An antibody Fv against integration host factor subunit alpha

The target is the alpha subunit of integration host factor, a DNA-bending protein from Pseudomonadota. Its site consists mostly of strands, where arginines and lysines lie among a few hydrophobic side chains.

Target sequence: MSETLTRADLSEAIYSEVGISKVESSQIVDQIFEEMILELVDGNSVKLSSFGSFMVRQKKERIGRNPKTKEEAVIDARRVVVFRASKELKNKIVNE

Starting Fv: VH: QVQLQQWGAGLLKPSETLSLTCGVYGESLTYYDWSWVRQPPGKRLEWIGEIEDDGSTQYHPSLKSRVTISLDMSKNQFSLNLTSVTAADTAVYFCARIDDFKPNYLDPWGQGTLVTVSS VL: DIQMTQSPSFVSASVGDRVTITCRASQGIKDKLAWYQQKPGKAPKLVIYAVSNLQSGVPSRFSGSGSGTEFTLTISSLQPEDFATYYCQHGGMFSSFGQGTKLEIK

Folding the sequences together gives this model.
């Protein structure tokens, strides 16, 4: 089975390394993500040094083509969240 | 800092194909859209078209039948092909990044390439 | 097609003058308006985005305003390095540029 890191795993790491309660550890993780969400909803970036940045793209409307029917249609303007890895993270992934 | 550098042949005969390449340095093609703009001598800037990082394109309607913009993700480059050129296609051609984190404006630009279509 | 018309086509002004350039769109473009500065032999440089936002590294003497179909770029105290041609651009589905305004020192 593939292994996926979750919020619970982050909370457990805080509990194990810092020694505050599991409830407090979970609340800290939740607070971190809530602060990030609030900034992204406002259209701002979230920079995490040596890890990466979350940024919001404000994509303009354009003409798209339905792949099934080949008909052109307007694709509405939209906001998209993207993650951009730092140079340090990219280097660590390449070097294994 | 992101830099765009352009290259390609600058002198063409009528009916040939204009082919320019823009190399992107200091940043991945991913996360931005990419554009070509031209400027005939002494005239206004003219948007040619753009390509999204997923390969989707949009072209100025007057050029749509002759223009192709392409990405090469392995080389971190994008290109412009304009077929069946005439003297009216003589211009300085610029590549540019579309910065849609600052809603859809061109920054930075390549250095420009003068393309002259002679007889 | 949305056509962008700039006025005036030329401005002759002295260092220290206040200069205003107007851009008019053939139909409403909301806040999808940018201003570029281009010096001879160089690529354009972004000055103002989304009508009124100053691009990083651009002096505060530059400002933008407007809405709908009429927009202005103002230089509050002209400096020698501000000689250039200025272009407005709408950033809609099919982008287009104004014809340019050449700013010369008197």
């Amino acid at each position: 089975m593939s292994e996926t890191l979750t919020r619970a795993d982050l909370s457990e790491a805080i509990y194990s390394e810092v020694g505050i309660s599991k409830v407090e550890s979970s609340q800290i993780v939740d607070q971190i993500f809530e602060e990030m969400i609030l900034e992204l909803v406002d259209g701002n970036s979230v920079k995490l040094s040596s890890f990466g940045s979350f940024m919001v793209r404000q994509k303009k409307e354009r003409i798209g083509r339905n792949p099934k029917t080949k008909e052109e249609a307007v694709i509405d303007a939209r906001r998209v969240v993207v993650f951009r890895a730092s140079k340090e993270l990219k280097n660590k992934i390449v070097n294994e | 800092q992101v830099q765009l550098q352009q290259w390609g042949a600058g002198l063409l005969k009528p009916s040939e194909t204009l082919s320019l390449t823009c190399g992107v340095y200091g940043e991945s093609l991913t996360y931005y859209d990419w554009s070509w703009v031209r400027q005939p001598p002494g005239k206004r800037l003219e948007w040619i078209g753009e390509i999204e990082d997923d390969g989707s394109t949009q072209y100025h309607p007057s050029l749509k039948s002759r223009v192709t913009i392409s990405l090469d993700m392995s080389k971190n480059q994008f290109s412009l092909n304009l077929t069946s050129v005439t003297a009216a296609d003589t211009a300085v051609y610029f590549c540019a990044r579309i910065d849609d984190f600052k809603p859809n404006y061109l920054d930075p630009w390549g250095q420009g390439t003068l393309v002259t279509v002679s007889s | 097609d949305i056509q962008m018309t700039q006025s005036p086509s030329f401005v002759s002004a002295s260092v220290g003058d206040r200069v205003t350039i107007t851009c008019r769109a053939s139909q409403g473009i909301k806040d999808k308006l940018a201003w570029y500065q281009q010096k001879p032999g160089k690529a354009p440089k972004l000055v103002i985005y989304a009508v009124s936002n100053l691009q990083s590294g651009v002096p505060s003497r530059f400002s933008g305003s407007g809405s709908g179909t009429e927009f202005t770029l103002t230089i509050s105290s002209l400096q020698p390095e501000d000689f250039a041609t200025y272009y407005c651009q709408h950033g809609g589905m099919f982008s287009s540029f104004g014809q340019g305004t050449k700013l010369e020192i008197k």

All structures here are predictions, and every verdict on binding is calculated from them, not measured. Numbering is sequential along each chain. Binder residues are marked VH or VL, and unmarked residues belong to the target.

The starting Fv, the initial baseline, forms salt bridges with Arg57, Lys59, Lys60, Arg62, Arg78, Arg84 and Glu72. VH Phe101 rests against Met55, Val56, Arg57 and Val82, while VL Met93 covers Glu61, Arg62, Ile63 and Val74.

Under VH p.Glu27Lys/p.Tyr31Ser, predicted affinity goes down sharply. In the baseline, VH Glu27 pairs with Arg84, and VH Tyr31 lies against that arginine while its backbone hydrogen-bonds to Arg57. The variant cannot be placed reliably, but charge repulsion and the missing ring could both weaken the hold on Arg84.

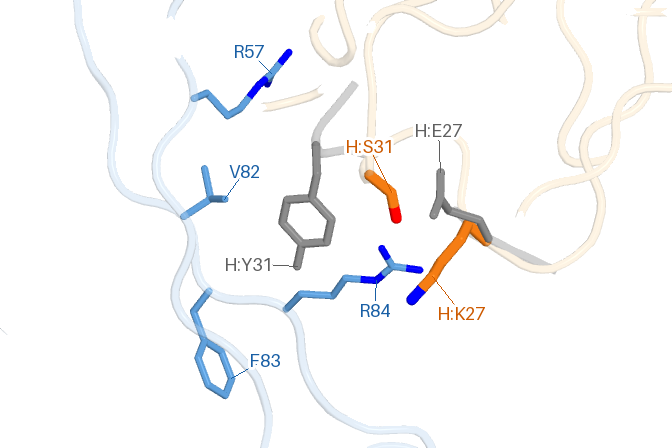
VH p.Glu27Lys/p.Tyr31Ser, overlaid on the baseline pose near Arg57 and Arg84, with old side chains gray, new ones orange and target residues blue. Each close-up shows one of several predicted models, with close polar atoms joined by dashes; the description keeps to bonds found in a majority of the models.

The VH p.Gly26Ala/p.Asn104Phe variant is predicted to lose affinity. VH Gly26 has no lasting target contact, whereas VH Asn104 sits against Lys60. A phenyl ring may be too bulky there, or alanine may strain its loop; the uncertain pose leaves both possibilities open.

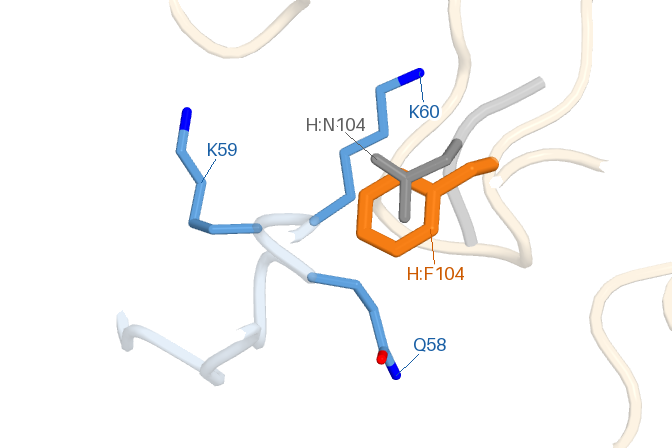
VH p.Asn104Phe beside Gln58, Lys59 and Lys60.

With VH p.Gln58Arg and VL p.Phe94Tyr, affinity is estimated to be far lower than the baseline's. VH Gln58 lies against Arg62, and VL Phe94 only grazes Ile63. No dependable pose emerges, though placing one arginine beside another is plausibly unfavorable.

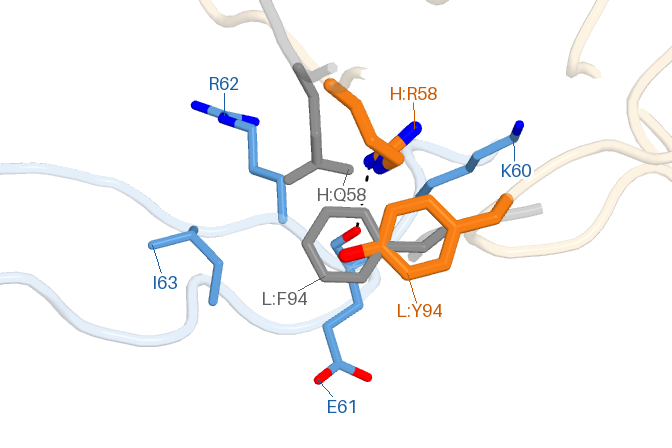
VH p.Gln58Arg and VL p.Phe94Tyr near Arg62 and Ile63.

Carrying VH p.Asp33Gln/p.Glu50Trp, the binder is greatly impaired in modelled binding. The substitutions remove the carboxylates that link VH Asp33 to Arg57 and Lys59, and VH Glu50 to Lys60. The new contacts are unresolved, so lost charge cannot be separated from added bulk.

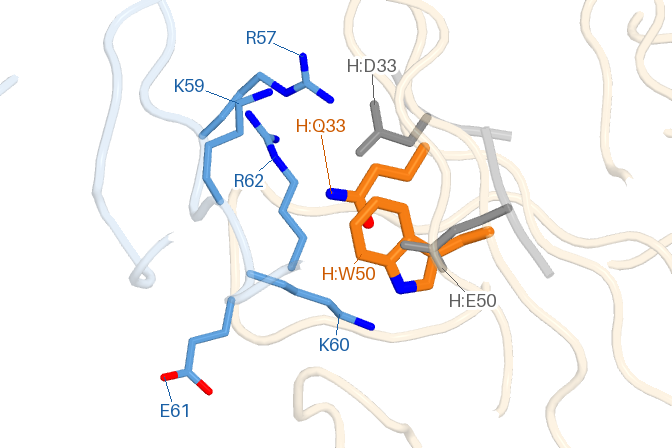
VH p.Asp33Gln/p.Glu50Trp near Arg57, Lys59 and Lys60.

Under VH p.Tyr32Lys and VL p.Lys32Asn, computed affinity falls steeply, and the pose becomes uncertain. VH Tyr32 only brushes Arg57 and Arg84, and VL Lys32 has no steady partner, so the old contacts explain little. A lysine near two arginines may be repelled.

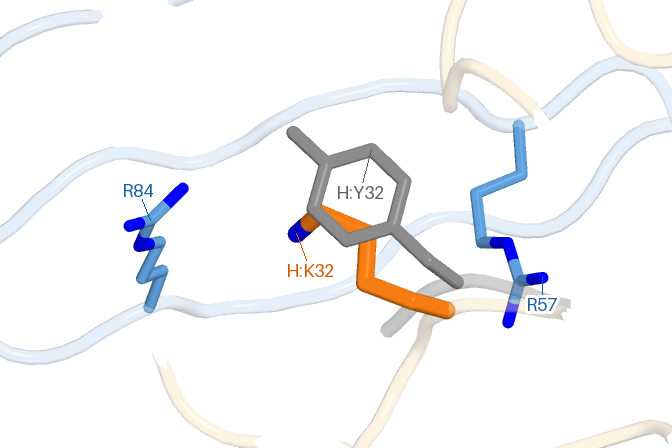
VH p.Tyr32Lys, overlaid on the baseline pose beside Arg57 and Arg84.

The VH p.Tyr31His/p.Glu50Asp variant loses much of its predicted affinity and has no trustworthy pose. Histidine offers Arg84 a smaller ring, while aspartate keeps the charge facing Lys60 but is one methylene shorter. Size and reach may therefore matter even when the chemistry is similar.

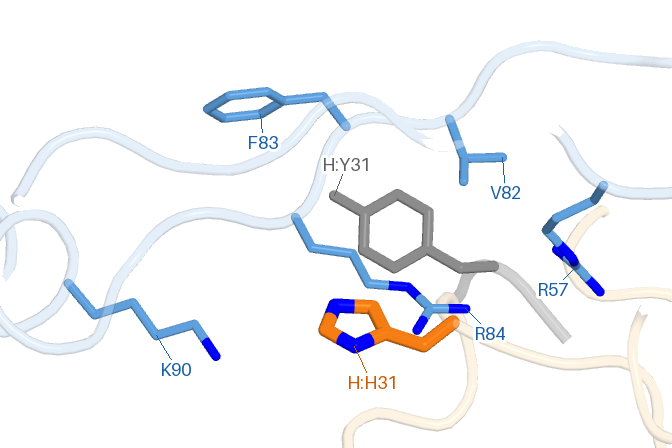
VH p.Tyr31His near Arg57, Val82 and Arg84.

The affinity of VH p.Tyr31Glu/p.Tyr32Asp is estimated to be much lower than the baseline's. Acids might seem suited to Arg57 and Arg84, yet the variant finds no convincing placement. The tyrosines may supply packing or loop support that charge cannot replace.

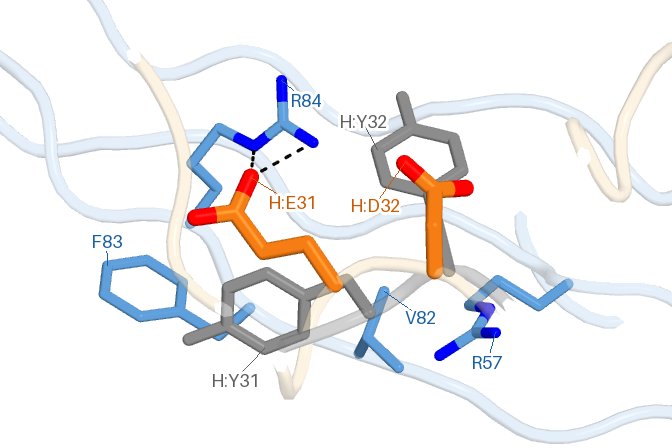
VH p.Tyr31Glu/p.Tyr32Asp near Arg57 and Arg84.

Carrying VH p.Tyr32Ser/p.Glu50Ser, the binder is expected to bind far more weakly. One serine replaces a ring at the edge of Arg57 and Arg84, and the other cannot form a salt bridge with Lys60. With the pose unsettled, either could be responsible.

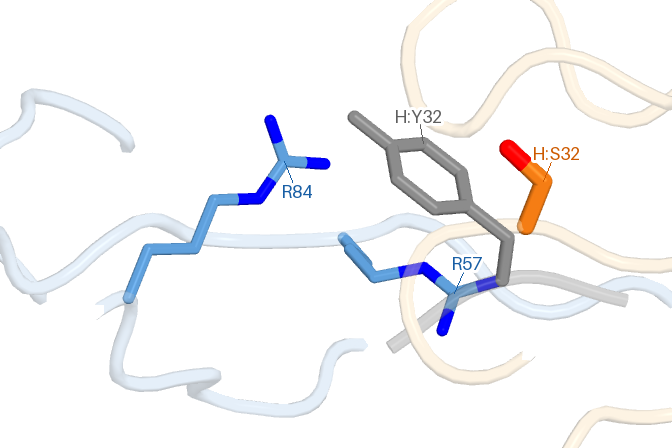
VH p.Tyr32Ser beside Arg57 and Arg84.

Under VH p.Asp100Asn/p.Phe101Tyr, predicted affinity goes up, and this variant becomes the baseline. VH Asn100 trades the salt bridge to Arg57 for a hydrogen bond, preserves the packing and the backbone pairing with Gln58, and adds a side-chain bond to the Gln58 backbone. VH Tyr101 still covers Met55, Val56 and Arg57, but leaves Val82.

Elsewhere, the backbones of VH Thr30 and VH Tyr32 gain hydrogen bonds to Arg57. VH Ser56 gains one to Arg62, while VH Glu52 stops packing there. The richer bonding network may explain the gain, which neither substitution can claim alone.

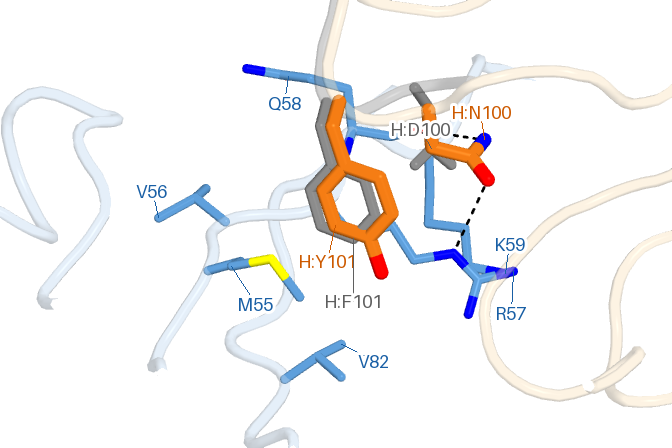
VH p.Asp100Asn/p.Phe101Tyr beside Met55, Val56, Arg57 and Gln58.

The VH p.Asn100Tyr/p.Tyr101Thr variant suffers a large predicted loss of affinity. It removes both the amide bonded to Arg57 and Gln58 and the ring covering Met55 and Val56. No reliable pose results, suggesting that a ring one position earlier does not compensate.

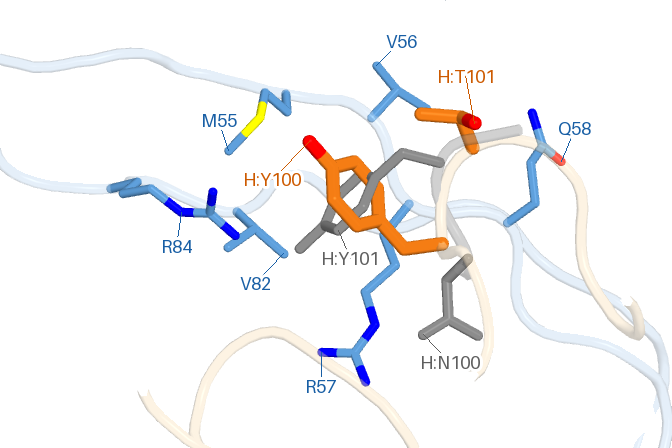
VH p.Asn100Tyr/p.Tyr101Thr near Met55, Val56, Arg57 and Gln58.

The affinity of VH p.Tyr32Phe/p.Tyr101Arg is estimated to lie far below the baseline's. VH Arg101 abandons Met55, Val56 and Arg57 for a hydrogen bond to Ser45, and VH Phe32 loses the backbone bond to Arg57. New backbone bonds from VH Tyr31 to Arg57 and VL Met93 to Lys60 apparently cannot offset these losses.

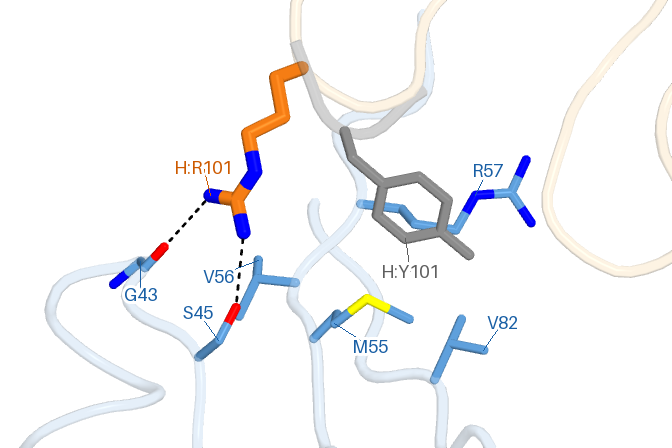
VH p.Tyr101Arg near Ser45, Met55, Val56 and Arg57.

Carrying VH p.Tyr31Trp/p.Tyr101Val, the binder is severely impaired in predicted binding. VH Trp31 keeps the tyrosine's contacts with Val82 and Arg84 and adds Met55, but VH Val101 merely skims Gln58. VH Tyr32 also lets go of Arg57, and VH Ser56 of Arg62. Valine seems too small to replace the ring.

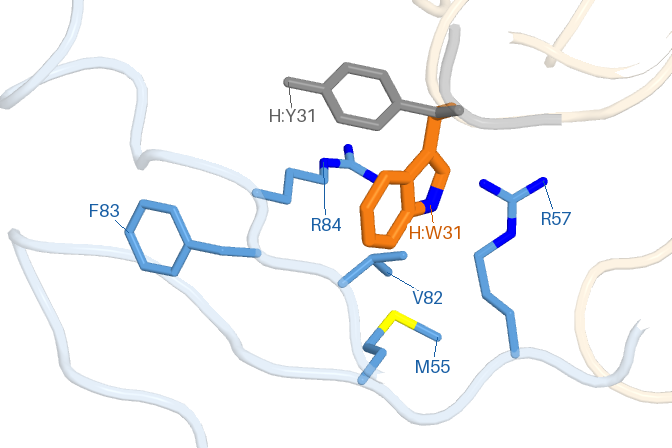
VH p.Tyr31Trp near Met55, Val82 and Arg84.

Under VH p.Glu50Arg/p.Asp53Gly, modelled affinity drops heavily. In the baseline, VH Glu50 pairs with Lys60, and VH Asp53 with Arg57 and Lys59. The variant's placement is doubtful, but reversing one charge and deleting another probably suits this basic surface poorly.

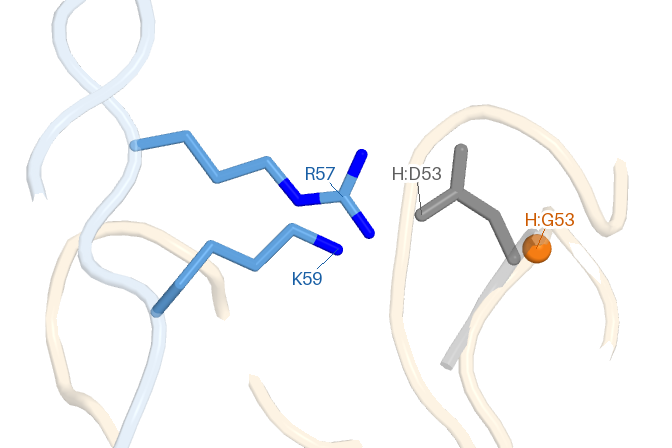
VH p.Asp53Gly, overlaid on the baseline pose beside Arg57 and Lys59.

The VH p.Tyr101Val/p.Pro103Met variant loses affinity in the prediction. VH Val101 retains only Met55, and VH Met103 hardly reaches Gln58, against which the proline packed. VH Tyr31 gains a backbone bond to Arg57 but releases Val82. Thinner packing along the strand is a likely cause.

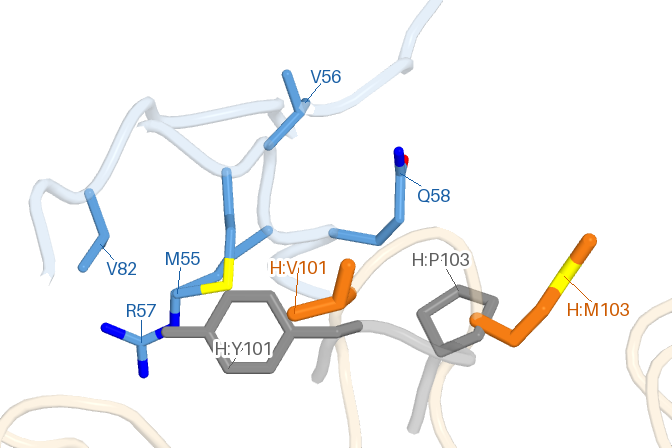
VH p.Tyr101Val/p.Pro103Met near Met55, Val56, Arg57 and Gln58.

With VH p.Asp33Asn and VL p.Gly91Ile, affinity is estimated to be higher than the baseline's, and both substitutions are carried forward. VL Ile91 packs against Lys60, which glycine scarcely reached. VH Asn33 replaces salt bridges to Arg57 and Lys59 with a hydrogen bond to Arg57.

A backbone bond to Arg57 shifts from VH Thr30 to VH Tyr31, and salt bridges from VH Glu52 to Arg62 and VH Asp53 to Lys59 disappear. Nonpolar contact with the long Lys60 side chain may outweigh these losses, although neither substitution is tested alone.

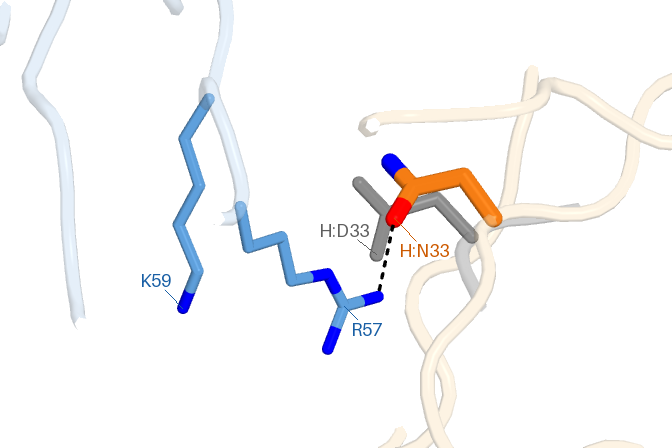
VH p.Asp33Asn beside Arg57 and Lys59.

Carrying VH p.Asp53Gln/p.Tyr101Gly, the binder is predicted to bind much less well. Glutamine cannot keep the salt bridge to Arg57, and glycine has no side chain to cover Met55, Val56 and Arg57. Both changes could contribute, but there is no credible pose to inspect.

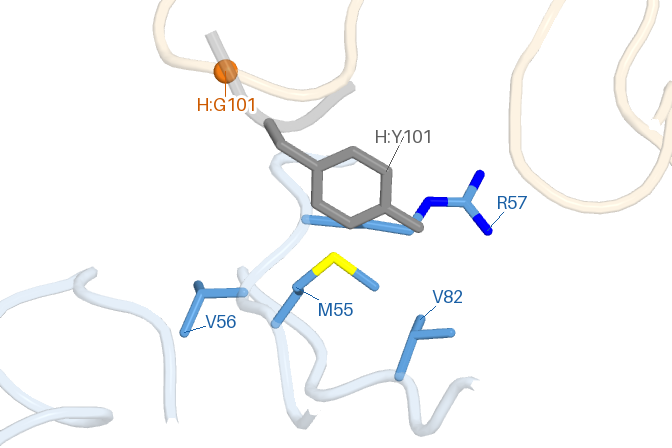
VH p.Tyr101Gly near Met55, Val56 and Arg57.

The best design combines VH p.Asp33Asn/p.Asp100Asn/p.Phe101Tyr with VL p.Gly91Ile. Its predicted binding is far better than that of the starting Fv, and its interface is modelled with moderate confidence.

Final Fv: VH: QVQLQQWGAGLLKPSETLSLTCGVYGESLTYYNWSWVRQPPGKRLEWIGEIEDDGSTQYHPSLKSRVTISLDMSKNQFSLNLTSVTAADTAVYFCARIDNYKPNYLDPWGQGTLVTVSS VL: DIQMTQSPSFVSASVGDRVTITCRASQGIKDKLAWYQQKPGKAPKLVIYAVSNLQSGVPSRFSGSGSGTEFTLTISSLQPEDFATYYCQHIGMFSSFGQGTKLEIK

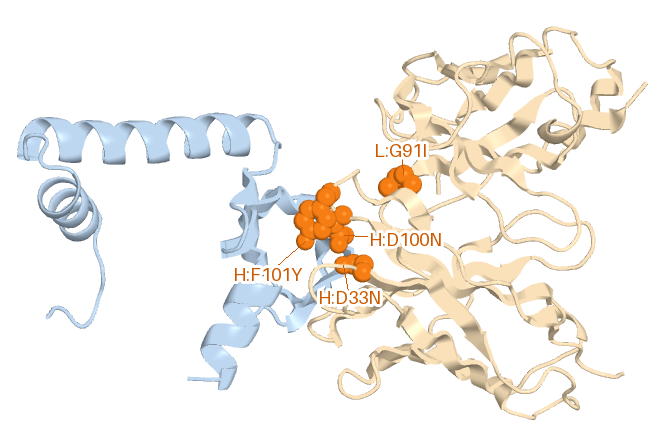
The final complex, with the target pale blue, the binder pale orange and side chains that differ from the start as orange spheres.

The predictions favor an aromatic ring at VH 101 over Met55, Val56 and Arg57, compact amides at VH 33 and VH 100 bonding to Arg57, and tyrosines at VH 31 and VH 32. They favor keeping VH Glu27 opposite Arg84, VH Glu50 opposite Lys60 and VH Asp53 opposite Arg57. VL Ile91 adds packing on Lys60, VH Pro103 lies on Gln58, and the unvaried VL Met93 covers the region around Ile63.

Because every variant changes two residues, these preferences remain inferences. The models disfavor new positive charges facing the site, small or charged replacements for the VH rings, and every replacement tried for VH Glu50. Basic as it is, this target appears to reward well-placed acids, neutral hydrogen bonds and close packing more than negative charge alone.